The target was an N-acetyltransferase domain-containing protein from Actinocatenispora.

Target sequence: MISVRPVPPDDAALTTLGVADPPPWALCLLAERDGTAVGCCVLTGAPPGPPGVVELVRIDTLVVLPGVAGAERALLTAAERFAARLGASAVLLAEYRPGIEVAGYRPTDDGYRKPLPQR

Starting minibinder sequence: MKKKKKKKKKKKKKKLKKKFKKLAKKLMDIFLYIYENGDSDEKRELAFRIFRFLFAIGEKIEEIIKK

Structure prediction before any mutation:
Amino acid sequence: MISVRPVPPDDAALTTLGVADPPPWALCLLAERDGTAVGCCVLTGAPPGPPGVVELVRIDTLVVLPGVAGAERALLTAAERFAARLGASAVLLAEYRPGIEVAGYRPTDDGYRKPLPQR
Amino acid sequence: MKKKKKKKKKKKKKKLKKKFKKLAKKLMDIFLYIYENGDSDEKRELAFRIFRFLFAIGEKIEEIIKK
């Protein structure tokens, strides 16, 4: 069972997974299997936007250890849920990942976007 | 004179960046504490409202400071 939880941007597990110094306001999610860190992602607001409005959440970093089934999908699902709670209308992936279309992401001029249901 | 004005402006921006990073760390710690230990949906919702504001402004403030 893979669980996903937010962690501080300076959490040691992020560094171990190869993520360096995210902004202190970034939402960092850690995926664990049986208490072992197996992946993470870093979420930021996508500029430019009006101050105080979260229109779009960008996944800046998405790291999954090789061979860990379901970790990527668990991170994406959690990122999308947090983005919806922040009031964003979509999630943006800047880079292609295999199978992302099945997860509901569509190509755009700035990457891959998935609309969020509460809009 | 130009160098002195540039140094003063840079020093002012460094102080503002430090203050904002301290605030962001405090708000993030509060959010995470409530998220991990919160005992009600009302507390969690308040934490998310605070974090949403920080999240939305954080990139903007860093951009202004870099100027």

Every structure, gain, loss and neutral effect described here was computed rather than measured.

## Round 1: Glu36Asn/Phe51Leu

Under Glu36Asn/Phe51Leu, predicted binding improved, and the variant became the baseline. On the binder's second helix, Leu51 lay against target Leu27 and Leu86 as phenylalanine had, while binder Phe31 newly reached Leu27. On the first helix, Asn36 gave up glutamate's marginal contact with target Pro6. The smaller leucine may have let its neighbours settle closer, although neither mutation was tested alone.

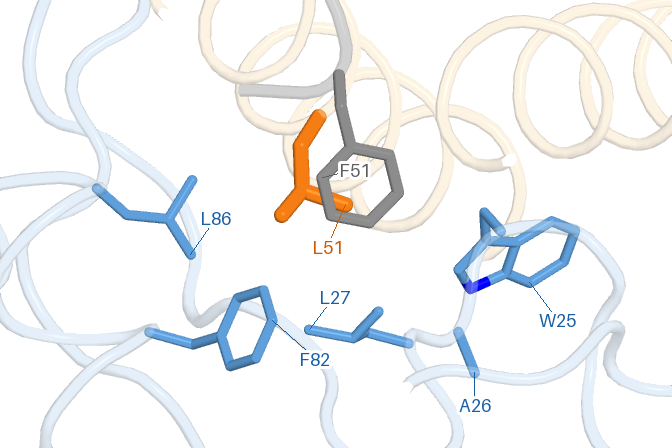
Phe51Leu near target Leu27, Phe82 and Leu86, with the old side chain gray, the new one orange and target residues blue. Each close-up shows one of several predicted models, with close polar atoms joined by dashes; the discussion ignores those that don't recur across predictions.

## Round 2: Gly58Ile/Glu59Phe

The Gly58Ile/Glu59Phe variant was predicted to lose affinity and was dropped. Late in the second helix, Ile58 engaged target Trp25, which glycine had only grazed, but Phe59 shifted from target Gly45, Ala46 and Pro47 to Pro47 and Pro48. Binder Phe48, Leu51 and Arg52 also lost contacts, suggesting that the added bulk displaced the helix.

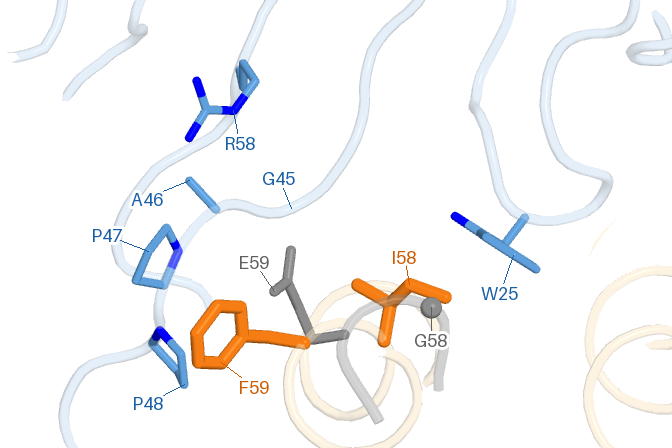
Gly58Ile/Glu59Phe beside target Trp25 and Gly45 through Pro48.

## Round 3: Phe48Tyr/Arg52Val

This round introduced Phe48Tyr/Arg52Val. Predicted affinity was roughly maintained, and the baseline stood. Binder Tyr48 kept target Phe82 and Arg85 but lost Leu86. Binder Val52 retained the packing against target Val54 and Leu86 without arginine's hydrogen bonds to the backbone. Removing a positive charge near target Arg85 may have offset that loss.

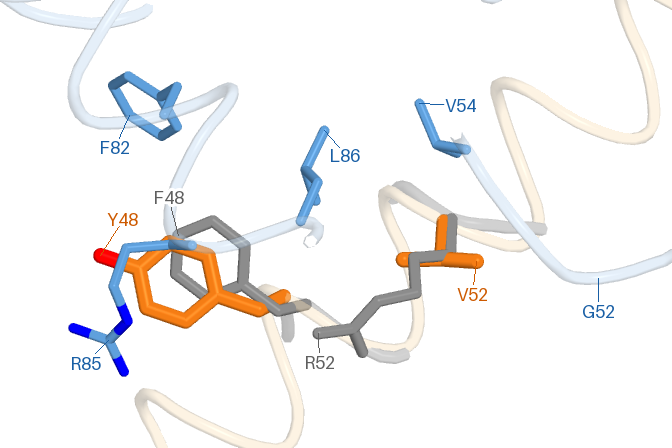
Phe48Tyr/Arg52Val with target Val54, Phe82, Arg85 and Leu86.

## Round 4: Met28Thr/Tyr35Val/Leu51Thr/Glu59Met

Carrying Met28Thr/Tyr35Val/Leu51Thr/Glu59Met, the binder was expected to attach far less firmly than the baseline. Its Thr28 lost target Trp25 and Ala26, its Val35 lost target Pro6 and Phe82, and its Thr51 lost target Leu27. Binder Met59 kept glutamate's partners. The shorter, beta-branched side chains probably could not span the gap to this largely nonpolar surface.

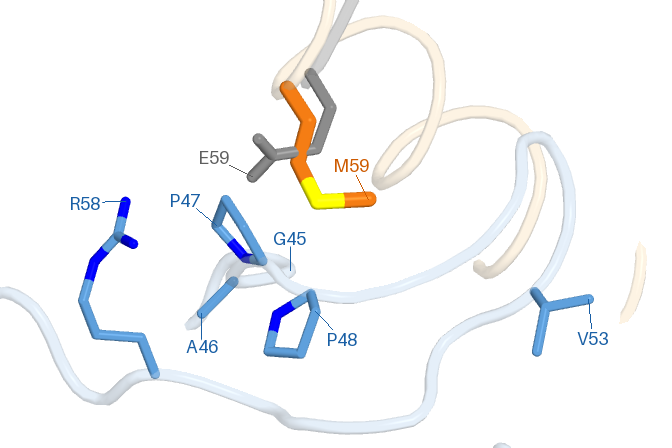
Glu59Met beside target Gly45, Ala46 and Pro47.

## Round 5: Met28Asn/Ala56Ile

The binder was altered by Met28Asn/Ala56Ile. Its modelled grip tightened, and both mutations entered the baseline. On the first helix, Asn28 stayed against target Pro9 and hydrogen-bonded to the backbone of target Pro24 and Ala26. An amide suits such a loop, where backbone groups can lack partners. Binder Ile56 reached target Gly52, whereas alanine had made no lasting contact, and binder Glu62 gained a hydrogen bond to target Trp25 and a salt bridge to target Arg58. Either mutation could have contributed.

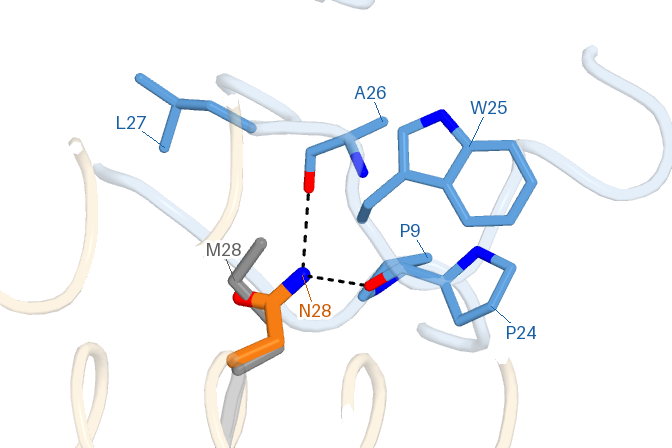
Met28Asn among target Pro9, Pro24, Trp25 and Ala26.

## Round 6: Asn28Gln/Ile56Thr

With Asn28Gln/Ile56Thr, predicted binding went down. Binder Gln28 preserved the backbone hydrogen bonds, and Thr56 touched target Pro51 through Val54, adding a hydrogen bond to that loop's backbone. However, binder Ala24 and Ile61 lost their packing on target Trp25, and Glu62 its hydrogen bond to it. Those losses may have outweighed the new contacts.

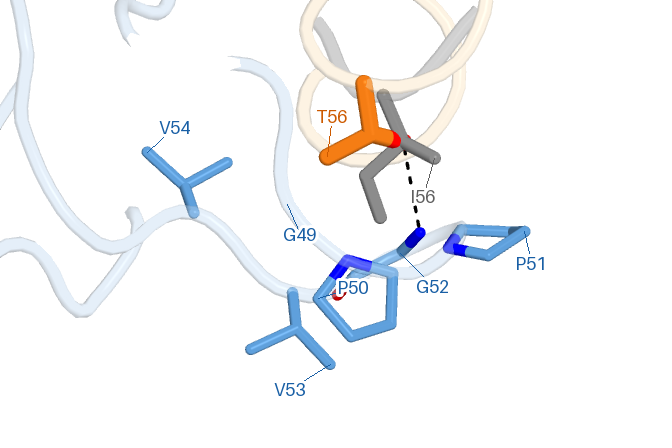
Ile56Thr against the target loop from Gly49 to Val54.

## Round 7: Asn28Asp/Glu45Phe/Phe48Met/Arg52Gly

Predicted binding under Asn28Asp/Glu45Phe/Phe48Met/Arg52Gly was severely impaired, and the binder could not be placed reliably. In the baseline, binder Glu45 had formed a salt bridge with target Arg85, while binder Phe48 and Arg52 covered target Phe82, Arg85 and Leu86. Disturbing the hold on that helix together with the Asn28 site plausibly removed too much support.

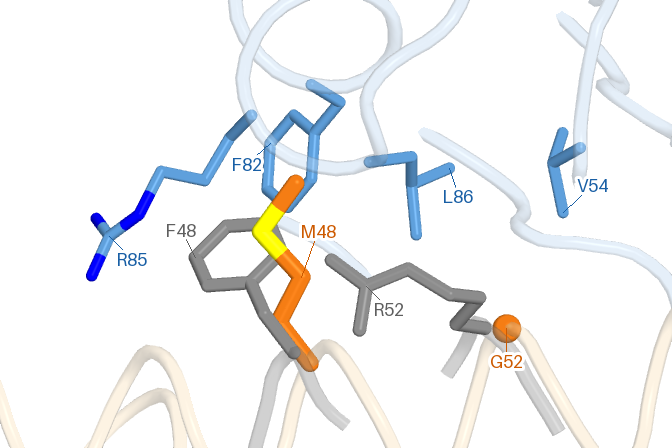
Phe48Met/Arg52Gly, laid onto the earlier design's pose, near target Phe82, Arg85 and Leu86.

## Round 8: Asn28Leu/Arg52Thr

The Asn28Leu/Arg52Thr variant lost computed affinity. Binder Leu28 still met target Pro9 but could not hydrogen-bond to the neighbouring loop, and binder Thr52 only skimmed target Val54 and Leu86. Since round 3 had tolerated losing arginine's hydrogen bonds, the likelier costs were the missing amide and the thinner packing.

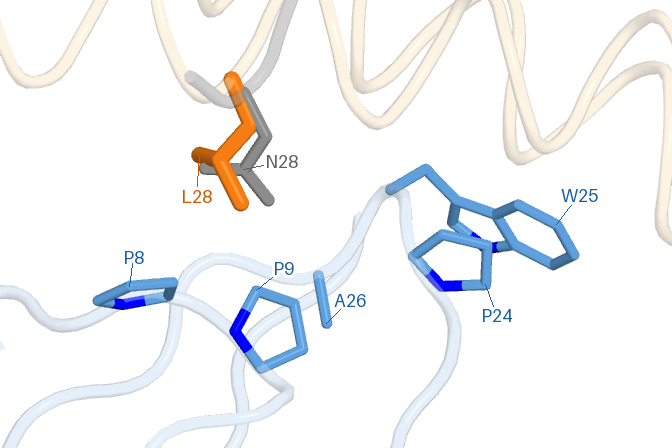
Asn28Leu near target Pro9, Pro24 and Ala26.

## Round 9: Lys21Glu/Phe55Tyr

Next came Lys21Glu/Phe55Tyr. Predicted affinity worsened sharply. Binder Phe55 had occupied a pocket lined by target Leu27, Leu43, Thr44, Gly45, Val54, Val57 and Leu86. Tyrosine kept most of these contacts and hydrogen-bonded to the Leu43 backbone, but binder Glu62 lost its hydrogen bond and salt bridge. Burying a hydroxyl may have been costly, though the charge reversal at binder position 21, still against target Pro24, could also have mattered.

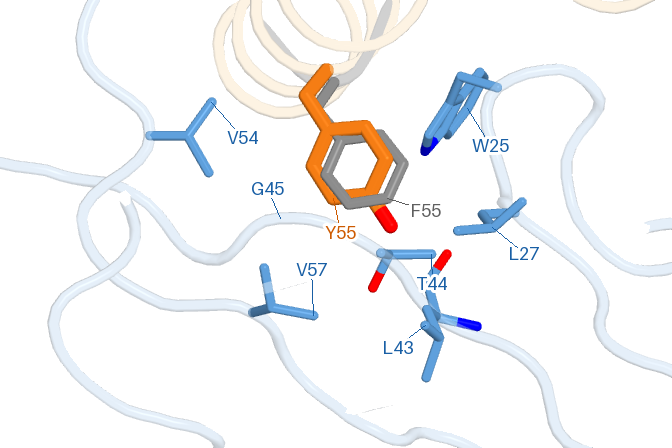
Phe55Tyr among target Leu27, Leu43, Val54 and Val57.

## Round 10: Lys21Met/Arg52Ile/Gly58Met/Glu59Lys

Carrying Lys21Met/Arg52Ile/Gly58Met/Glu59Lys, the binder was predicted to attach less firmly. Its Met21 moved from target Pro24 to Trp25, its Met58 spread over target Trp25, Ala26, Thr44 and Gly45, and its Lys59 hydrogen-bonded to the backbone of target Pro50 and Val53. Against these gains, binder Ile52 met target Leu86 without a hydrogen bond, and binder Ala24, Asn28 and Glu62 lost interactions. The contacts singled out no cause.

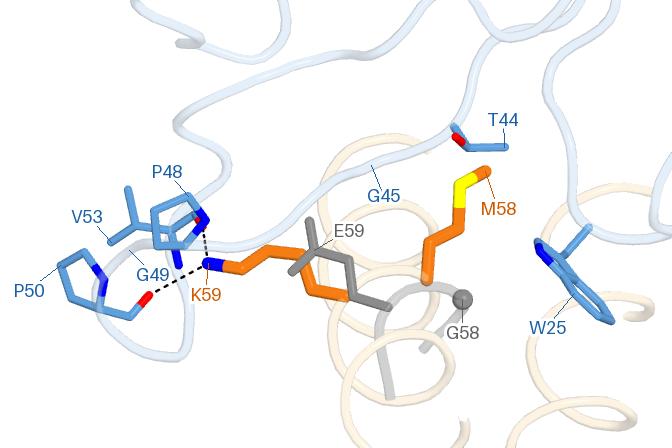
Gly58Met/Glu59Lys with target Trp25, Thr44, Gly45, Pro50 and Val53.

## Round 11: Phe31Tyr/Phe55Leu

The binder received Phe31Tyr/Phe55Leu, and its modelled grip loosened. Its Leu55 retained only target Thr44 and Val54 from the pocket, while Tyr31, on the first helix, merely brushed target Pro6, Leu27 and Phe82. Leucine was apparently too small for the pocket, and tyrosine perhaps too polar for its patch.

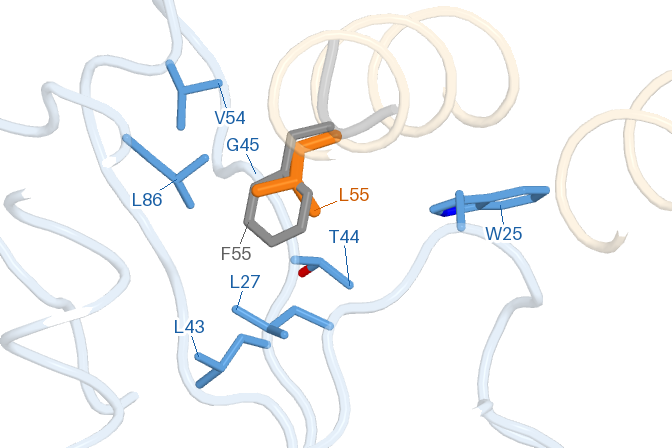
Phe55Leu with target Leu27, Leu43, Thr44, Val54 and Leu86.

## Round 12: Leu51Glu/Phe55Gln

With Leu51Glu/Phe55Gln, predicted binding fell steeply. Binder Glu51 put a carboxylate against target Leu27 and Leu86. Binder Gln55 hydrogen-bonded to the backbone of target Trp25 and Gly45 but packed only against Thr44. The new bonds probably could not repay the lost nonpolar contact and the cost of stripping water from polar groups.

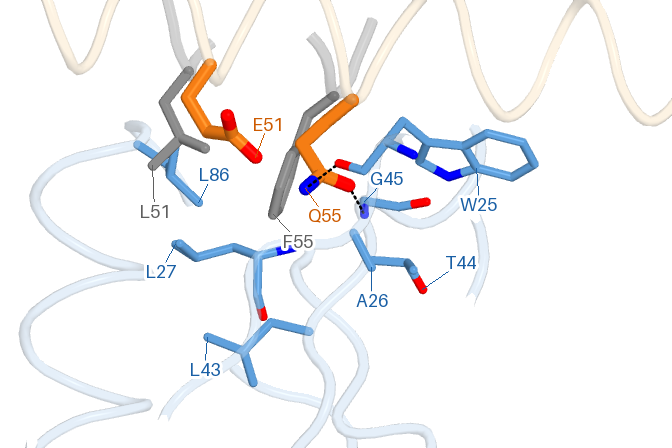
Leu51Glu/Phe55Gln near target Trp25, Leu27, Thr44, Gly45 and Leu86.

## Round 13: Lys21Leu/Phe48Ile/Gly58Ala/Glu59Met

Under Lys21Leu/Phe48Ile/Gly58Ala/Glu59Met, predicted binding improved, and this variant replaced the round 5 baseline. Binder Leu21, Ala58 and the unchanged Phe20 now packed against target Trp25, although binder Ile61 left it and Glu62 lost its hydrogen bond. Binder Met59 extended from target Gly45 to Ala46, Pro47 and Val54. Binder Ile48 kept target Phe82 and Arg85, and binder Tyr35 gained a hydrogen bond to that arginine. Better nonpolar coverage of the loops may explain the gain, which could not be assigned to one mutation.

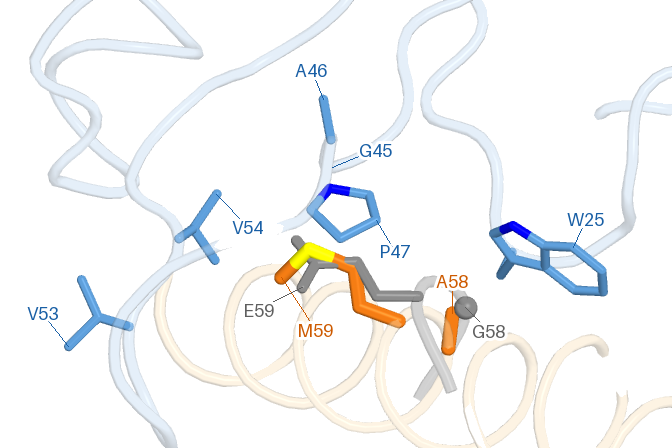
Gly58Ala/Glu59Met beside target Trp25, Gly45, Ala46, Pro47 and Val54.

## Round 14: Phe20Gly/Leu32Glu/Glu45Met/Phe55Glu

The Phe20Gly/Leu32Glu/Glu45Met/Phe55Glu variant suffered a large loss of predicted affinity, and no trustworthy complex emerged. The mutations removed a ring that had covered target Trp25 and the charge that had paired with target Arg85. They also put carboxylates where binder Leu32 had met target Pro6, Val7 and Pro8, and where Phe55 had filled the pocket. Any of these could have undermined the interface.

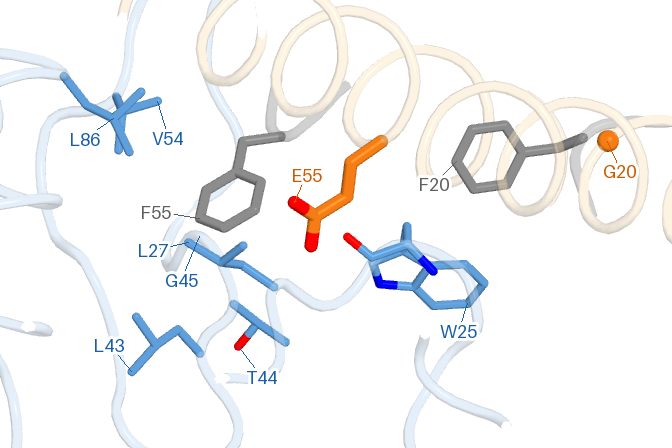
Phe20Gly/Phe55Glu with target Trp25, Leu27, Leu43 and Val54.

## Round 15: Ile48Glu/Phe55Leu/Ile56Tyr/Met59Trp

This round brought Ile48Glu/Phe55Leu/Ile56Tyr/Met59Trp. Computed affinity worsened greatly. Binder Glu48 lost target Phe82 and formed a salt bridge with Arg85, while binder Glu45 lost its own. Binder Leu55 again missed most of the pocket, and the bulky Tyr56 and Trp59 shifted toward target Pro51 and Pro48, respectively, both leaving Val54. Contacts along the loop seemed a poor substitute for central packing.

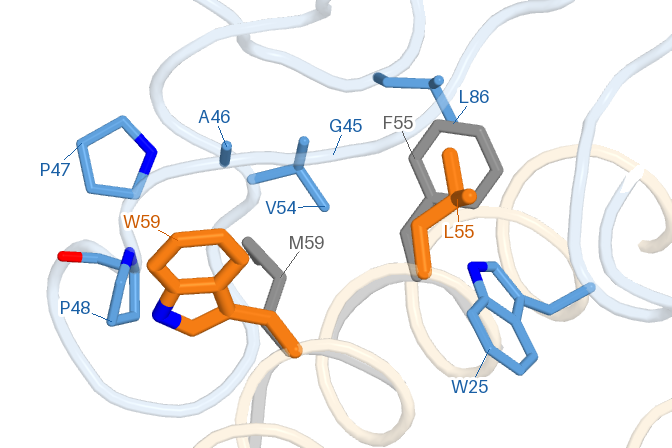
Phe55Leu/Met59Trp near target Trp25, Ala46, Pro47, Pro48 and Val54.

## Round 16: Lys2Ser/Arg52Lys

Carrying Lys2Ser/Arg52Lys, the binder was expected to attach about as firmly as before, and the baseline stood. Its position 2 made no persistent target contact with either side chain. Its Lys52 rested on target Leu86 without arginine's backbone hydrogen bonds, again suggesting that these were dispensable.

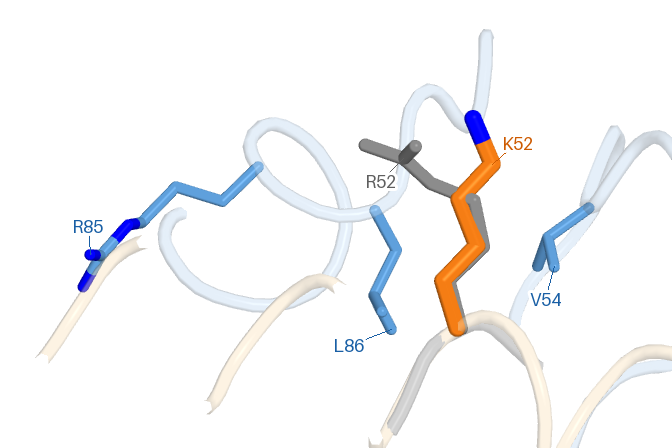
Arg52Lys beside target Val54, Arg85 and Leu86.

## What the predictions favored

The best design came from round 13 and was predicted to bind far better than the start, with a confidently modelled interface. It carried Lys21Leu/Met28Asn/Glu36Asn/Phe48Ile/Phe51Leu/Ala56Ile/Gly58Ala/Glu59Met.

Final sequence: MKKKKKKKKKKKKKKLKKKFLKLAKKLNDIFLYIYNNGDSDEKRELAIRILRFLFIIAMKIEEIIKK

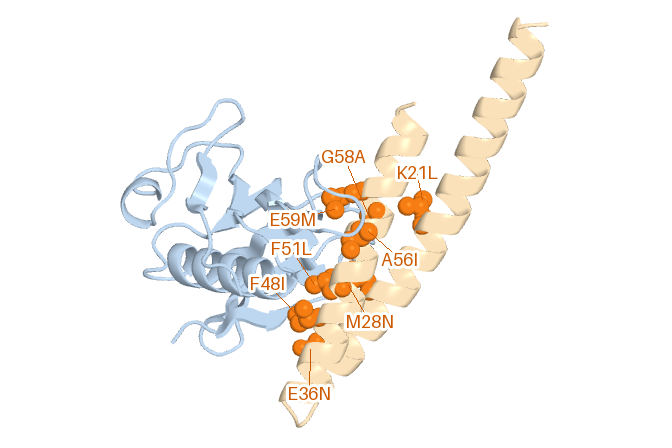
The final complex, with the target pale blue, the binder pale orange and side chains that differ from the start as orange spheres.

The predictions favored a nonpolar core, with binder Phe55 in the pocket between target Leu27, Leu43, Val54 and Leu86, and binder Leu51 alongside. Every variant replacing Phe55 fared worse, though each carried other mutations. On the first helix, large hydrophobic residues at 31, 32 and 35 covered the surface around target Pro6, and a short amide at 28 matched the backbone of target Pro24 and Ala26.

Around that core, they favored nonpolar binder residues at 20, 21, 24 and 54, with a small one at 58, to surround target Trp25, and isoleucine at 56 and methionine at 59 along the target stretch from Gly45 to Val54. The target helix bearing Arg85 was served by an acid at binder position 45 and a hydrophobic residue at 48, while position 52 tolerated arginine, lysine or valine. The predictions disfavored variants that put charges on the nonpolar patches, shortened several packing residues at once, or placed bulky side chains at binder position 58 or aromatic rings at 59, even when new contacts appeared.